Engineer: The target is a DUF1798 family protein from Bacillaceae: MTEDEQKKLHLQTNKLKELNNEAYGYFKLYSEGEKAADFIETVKPFADQVKEELDEWKPLALEWIKWKKPPYLHPEQIDQMAENFEILSVTCFQKDTKRKKLTERYKSIEYTLSLILQP

The starting nanobody, numbered sequentially like the target, is: QVQLVESGGGLVQAGGSLRLSCAASGYISGIVVVGWFRQAPGKEREGVAAMVLSTGTTLYADSVKGRFTISRDKGKNTVYLQMDSLKPEDTATYYCAADWEDGDFDDWDHWGQGTQVTVSS

Computed backbone of the complex, before any changes:
């Protein structure tokens, strides 16, 4: 894995950390009240952004695992995190969802991303 | 112990501006999100703006986008809500809230007492 590819992976991983925090922020922001986030102007653009970033990041993350072979991170965790993140990117706007489950997704995503950023 | 104290509310004409402050004192280490909420009489409390402190990411309810700006002064442990182009519909009691990384993720961990904003037509 080239040095340029490693730098790109770190930039993309940090961007995903930002999006995860943004999802958590949306969850907290919409946690009270009757008004829902606008689907066209807020929910869909955010979910699309998360999916696009995951699609670009995932091949490099899987290549990094194959190259570095970290004992603490396996390819199935990458796939699981990506699926959880896509779910989170929509459900973070929902009021009546299981909030404990949503915060567990946030924490799991943060943990997985932090493992890639470790030296 | 933590305390959140809102200030800066008042009476303003439609189209005017106000700046709310939320000063935090006590144990503030570990706060991950700060938010502004509002409650009009007879309505449920609703989210207005939030900031993720680790990145400075700002988020807004659709009804206030482009008019309200959340910001912070890290040196003073204070978060602000700049409210421009105010409408009568913005009339409410405004609350700040904070969430800790090791707190109850289902709810906001701490709330201020609120400050009144009244926008006349």

Analyst: Every structure and outcome here is computed rather than measured.

Engineer: Val33 in the binder's CDR1 rests against target Tyr24. Will V33L let the binder engage more strongly?

Analyst: Yes, more strongly, by prediction, and this mutant becomes the parent. Leucine keeps target Tyr24 and adds Gly25 and Lys28, probably filling space against the helix, though a few contacts elsewhere lapse.

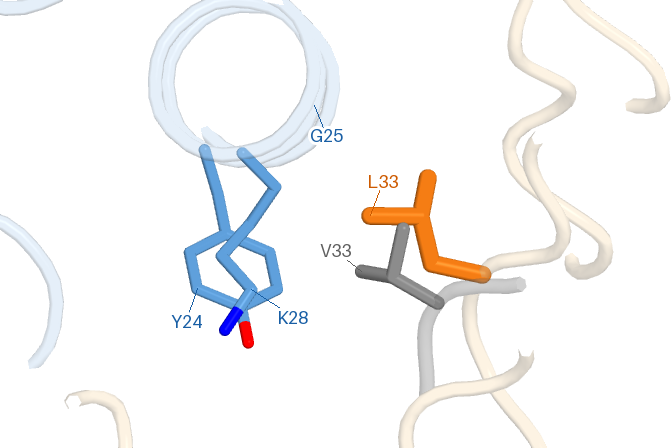
V33L, with the old side chain gray, the new one orange, and target Tyr24, Gly25 and Lys28 blue. Each close-up shows one of several predicted models, with close polar atoms joined by dashes; the description keeps to bonds found in a majority of the models.

Engineer: Characterise the binding outcome of L33E, which replaces the leucine touching those three residues.

Analyst: Severely impaired binding is predicted. Glutamate only grazes target Gly25 and Lys28. Despite the nearby lysine, this spot seems to prefer hydrocarbon to charge.

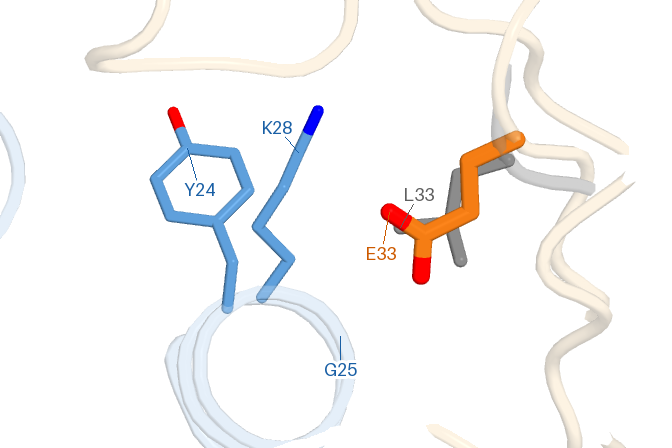
L33E beside target Tyr24, Gly25 and Lys28.

Engineer: CDR2's Thr55 touches target Glu18. Is the T55K mutant worse at binding than the parent?

Analyst: No, it's predicted to be better, so the parent is now V33L+T55K. Lysine still touches Glu18, and binder Ser54 gains a hydrogen bond to that glutamate. Complementary charge plausibly helps.

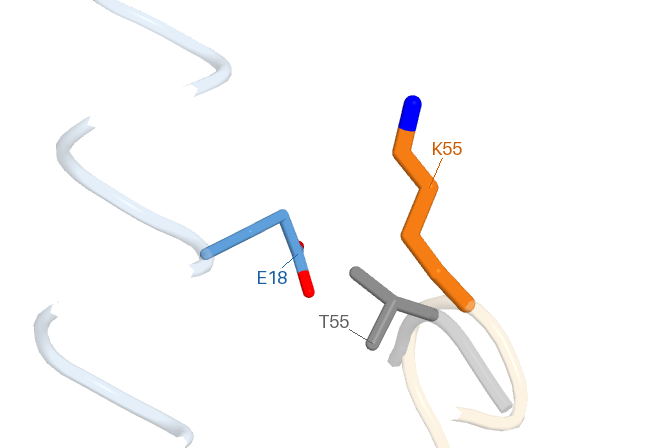
T55K beside target Glu18.

Engineer: In this parent, Leu33 contacts target Gly25 and Lys28. Does L33H leave binding intact?

Analyst: No, it greatly impairs predicted binding. Histidine leans on target Tyr24 instead, and binder Asp99 loses its hydrogen bond to that tyrosine. A polar ring apparently cannot reproduce leucine's fit.

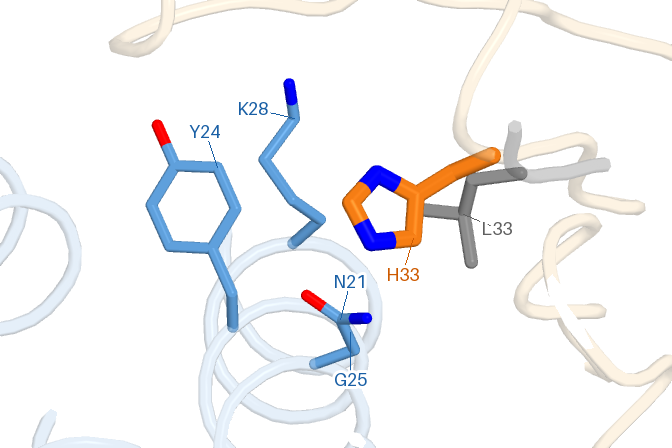
L33H with target Asn21, Tyr24, Gly25 and Lys28.

Engineer: CDR2's Thr57 lies against target Glu22. Which direction does binding move with T57K?

Analyst: Nowhere; the prediction stays about flat, so threonine remains. Lysine touches Glu22 without forming a salt bridge, suggesting that merely neighbouring an opposite charge is not always enough.

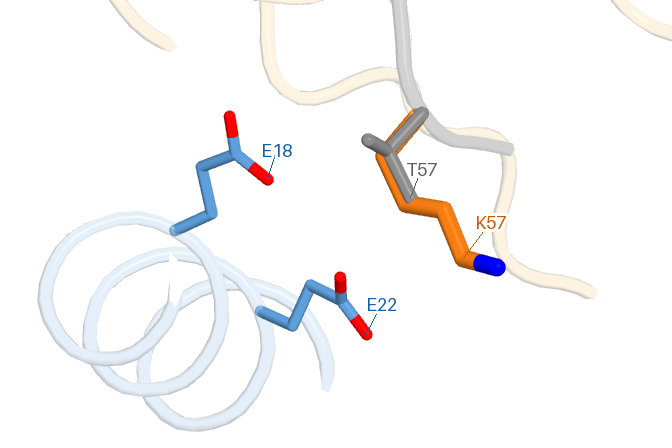
T57K near target Glu18 and Glu22.

Engineer: CDR1's Ser29 has no consistent target contact. Will S29D strengthen engagement?

Analyst: No, it is expected to bind about as strongly. Aspartate finds no steady partner either, which probably explains the indifference.

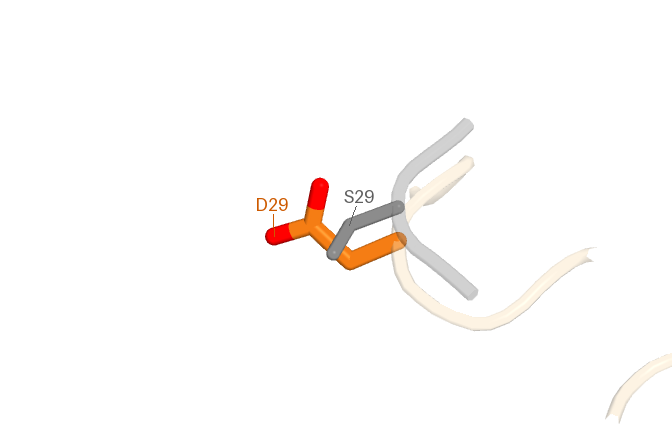
S29D, with no target residue close enough to show.

Engineer: CDR3's Asp104 just brushes target Lys28. Characterise the outcome of D104E.

Analyst: Essentially unchanged binding, as modelled. Glutamate offers the same charge with longer reach, yet its contact with Lys28 stays marginal.

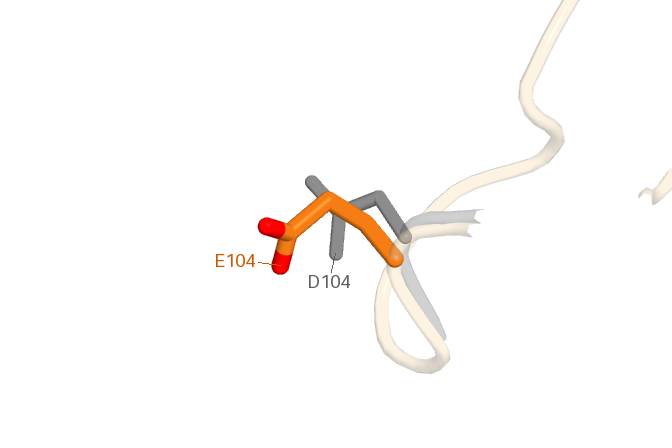
D104E, with no target residue within drawing range.

Engineer: CDR2's Leu59 sits against target Gly25 and Tyr26. Is L59E worse at binding than the parent?

Analyst: Yes, far worse in the prediction. No reliable pose emerges, so the new contacts are unknown. Burying a carboxylate where leucine fits would plausibly be costly.

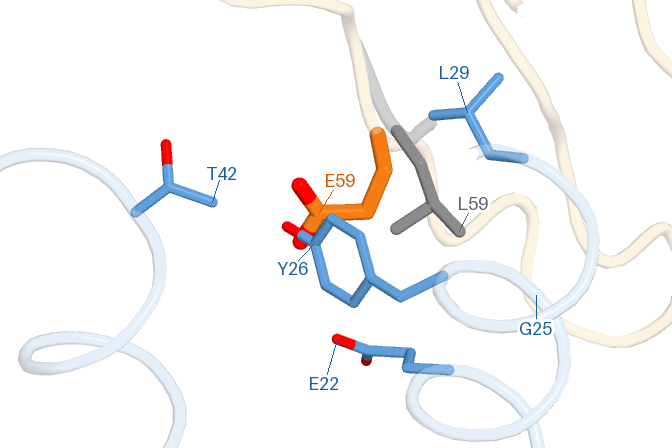
L59E laid onto the parent's pose, with target Glu22, Gly25, Tyr26, Leu29 and Thr42.

Engineer: Does D104S, removing the CDR3 charge that skims target Lys28, leave binding intact?

Analyst: Yes, predicted binding is essentially untouched, and the parent stays. Serine also skims Lys28, so the charge seems dispensable. Binder Asp99 loses its hydrogen bond to target Tyr24 here too, so that loss alone is unlikely to explain L33H.

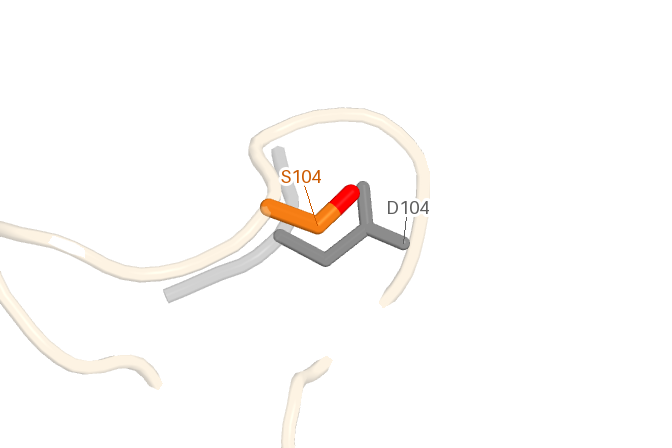
D104S, with no target residue near enough to draw.

Engineer: CDR2's Ala50 lightly touches target Leu29. Which direction does binding move with A50P?

Analyst: Downward, by prediction. Proline makes fuller contact with Leu29, but the binder sits differently. Its rigid ring and missing backbone NH may disturb the strand supporting CDR2.

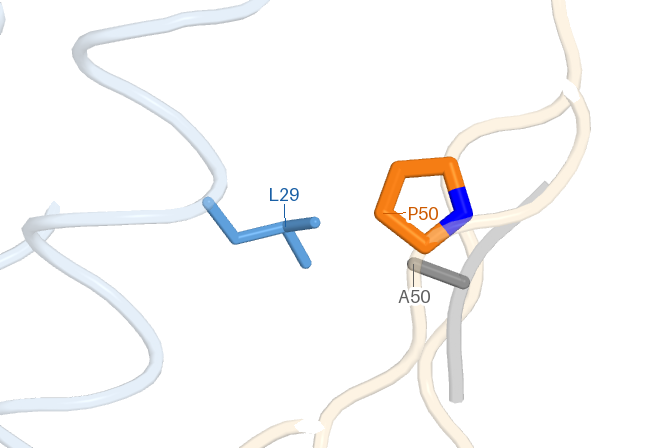
A50P near target Leu29, with the parent laid onto the new pose.

Engineer: CDR3's Trp108 lies along target Lys28 and hydrogen-bonds to its backbone. Will W108Y let the binder engage more strongly?

Analyst: No, much less strongly, as computed. Tyrosine keeps the packing but not the hydrogen bond. Binder Asp107 also loses its backbone bond to Lys28, and binder Trp111 leaves target Glu32. An aromatic ring alone seems insufficient.

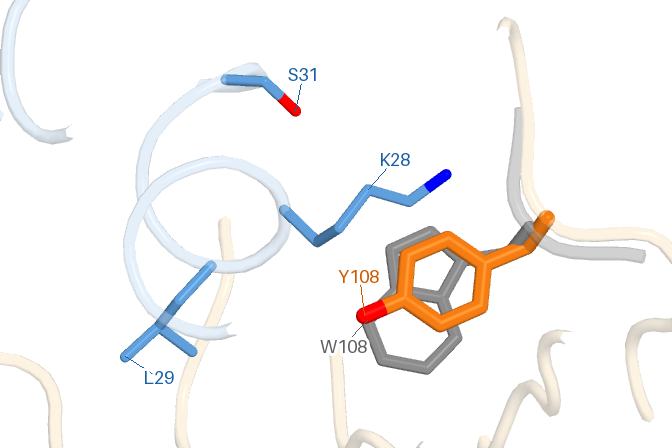
W108Y with target Lys28, Leu29 and Ser31.

Engineer: Characterise the outcome of L59F, at the CDR2 leucine covering target Gly25 and Tyr26.

Analyst: Heavily impaired binding is predicted, with no trustworthy pose. Since phenylalanine and glutamate both fare badly, the site probably needs leucine's size and shape as well as its hydrophobicity.

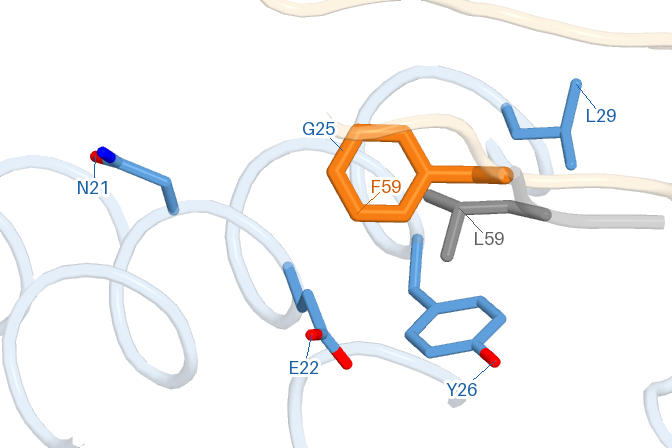
L59F with target Asn21, Glu22, Gly25, Tyr26 and Leu29.

Engineer: CDR2's Val52 meets target Asn21. Is V52I worse at binding than the parent?

Analyst: No, they're predicted to be comparable, and valine stays. Isoleucine additionally reaches target Glu22, while target Glu18 trades its hydrogen bond with binder Ser54 for a salt bridge with binder Lys55. These changes may offset each other.

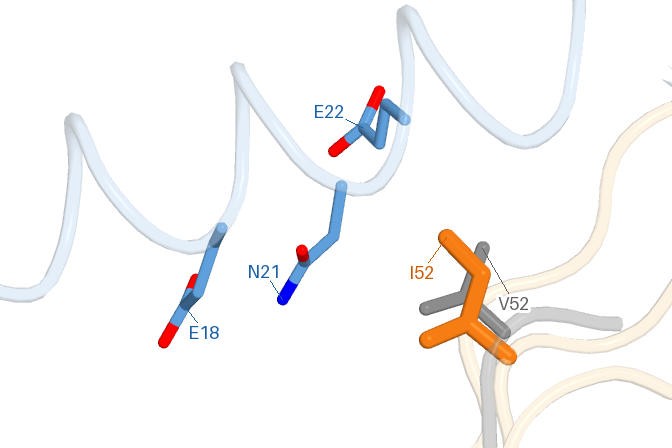
V52I near target Glu18, Asn21 and Glu22.

Engineer: CDR3's Phe105 nestles among target Tyr24, Thr103, Tyr106 and Lys107, and its backbone hydrogen-bonds to target Lys28. Does F105Q leave binding intact?

Analyst: Yes, modelled binding is about the same, and the parent stays. Glutamine retains only the Thr103 contact and the backbone bond, so the ring may contribute less than its contacts suggest.

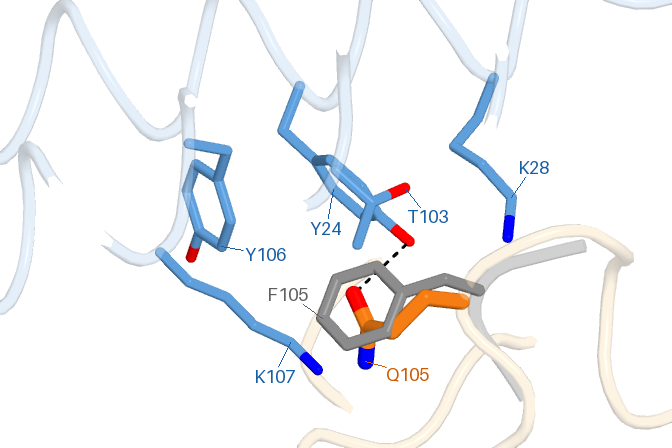
F105Q with target Tyr24, Lys28, Thr103, Tyr106 and Lys107.

Engineer: Which direction does binding move with W108I, replacing the CDR3 indole that covers and hydrogen-bonds to target Lys28?

Analyst: Sharply downward, in the prediction. Isoleucine still touches Lys28, but its side chain cannot donate a hydrogen bond. Hydrophobic contact alone apparently falls short.

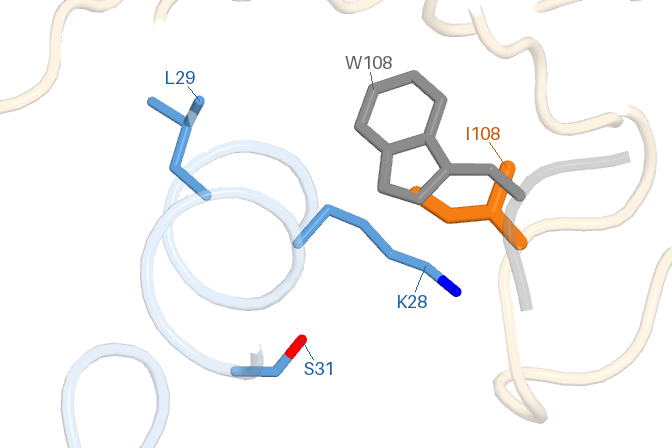
W108I with target Lys28, Leu29 and Ser31.

Engineer: Will W108Q, putting an amide at that same contact with target Lys28, strengthen engagement?

Analyst: No, weaker binding is predicted. Glutamine makes no lasting contact, and backbone hydrogen bonds disappear from binder Phe105 and Asp107 to target Lys28, and from binder Asp106 to target Arg99. Tryptophan may help seat the loop. The contacts don't explain why glutamine costs less than tyrosine or isoleucine.

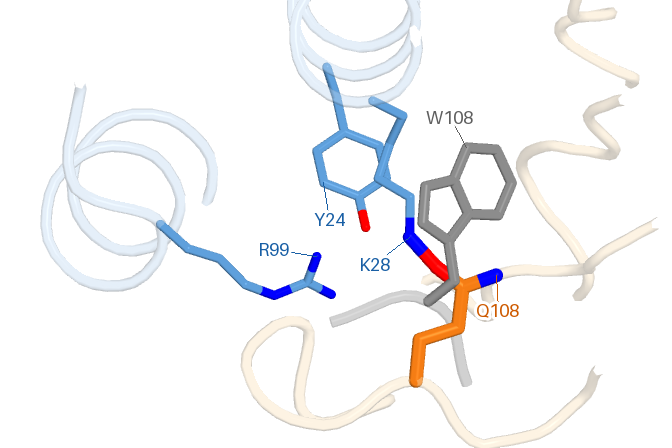
W108Q with target Tyr24, Lys28 and Arg99, the parent laid onto the new pose.

Engineer: Which design comes out best?

Analyst: V33L+T55K, predicted to bind far better than the start, with a confidently modelled interface: QVQLVESGGGLVQAGGSLRLSCAASGYISGIVLVGWFRQAPGKEREGVAAMVLSKGTTLYADSVKGRFTISRDKGKNTVYLQMDSLKPEDTATYYCAADWEDGDFDDWDHWGQGTQVTVSS

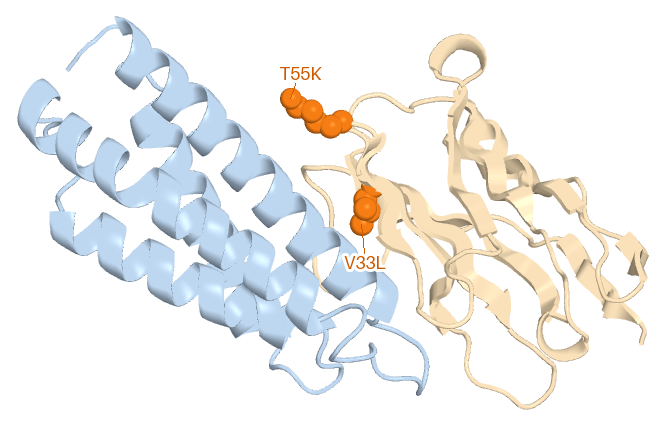
The final complex, with the target pale blue, the binder pale orange, and the Leu33 and Lys55 side chains as orange spheres.

Engineer: What does this target want from a binder?

Analyst: The predictions favor leucines at binder positions 33 and 59, both fitted against target Gly25, and tryptophan at 108, supplying packing and a hydrogen bond at target Lys28. They also favor lysine at 55, beside target Glu18.

Binder Asp99 and the CDR3 backbone further hold target Lys28. In the framework, Arg45 pairs with target Glu32, while binder Asp62 and Lys65 hydrogen-bond to target Thr42, though no mutant tests those side chains.

Binder positions 29, 52, 57, 104 and 105 tolerate the substitutions tried without clear gain. The predictions argue against charged or aromatic replacements for either leucine, proline at 50, and giving up the tryptophan at 108.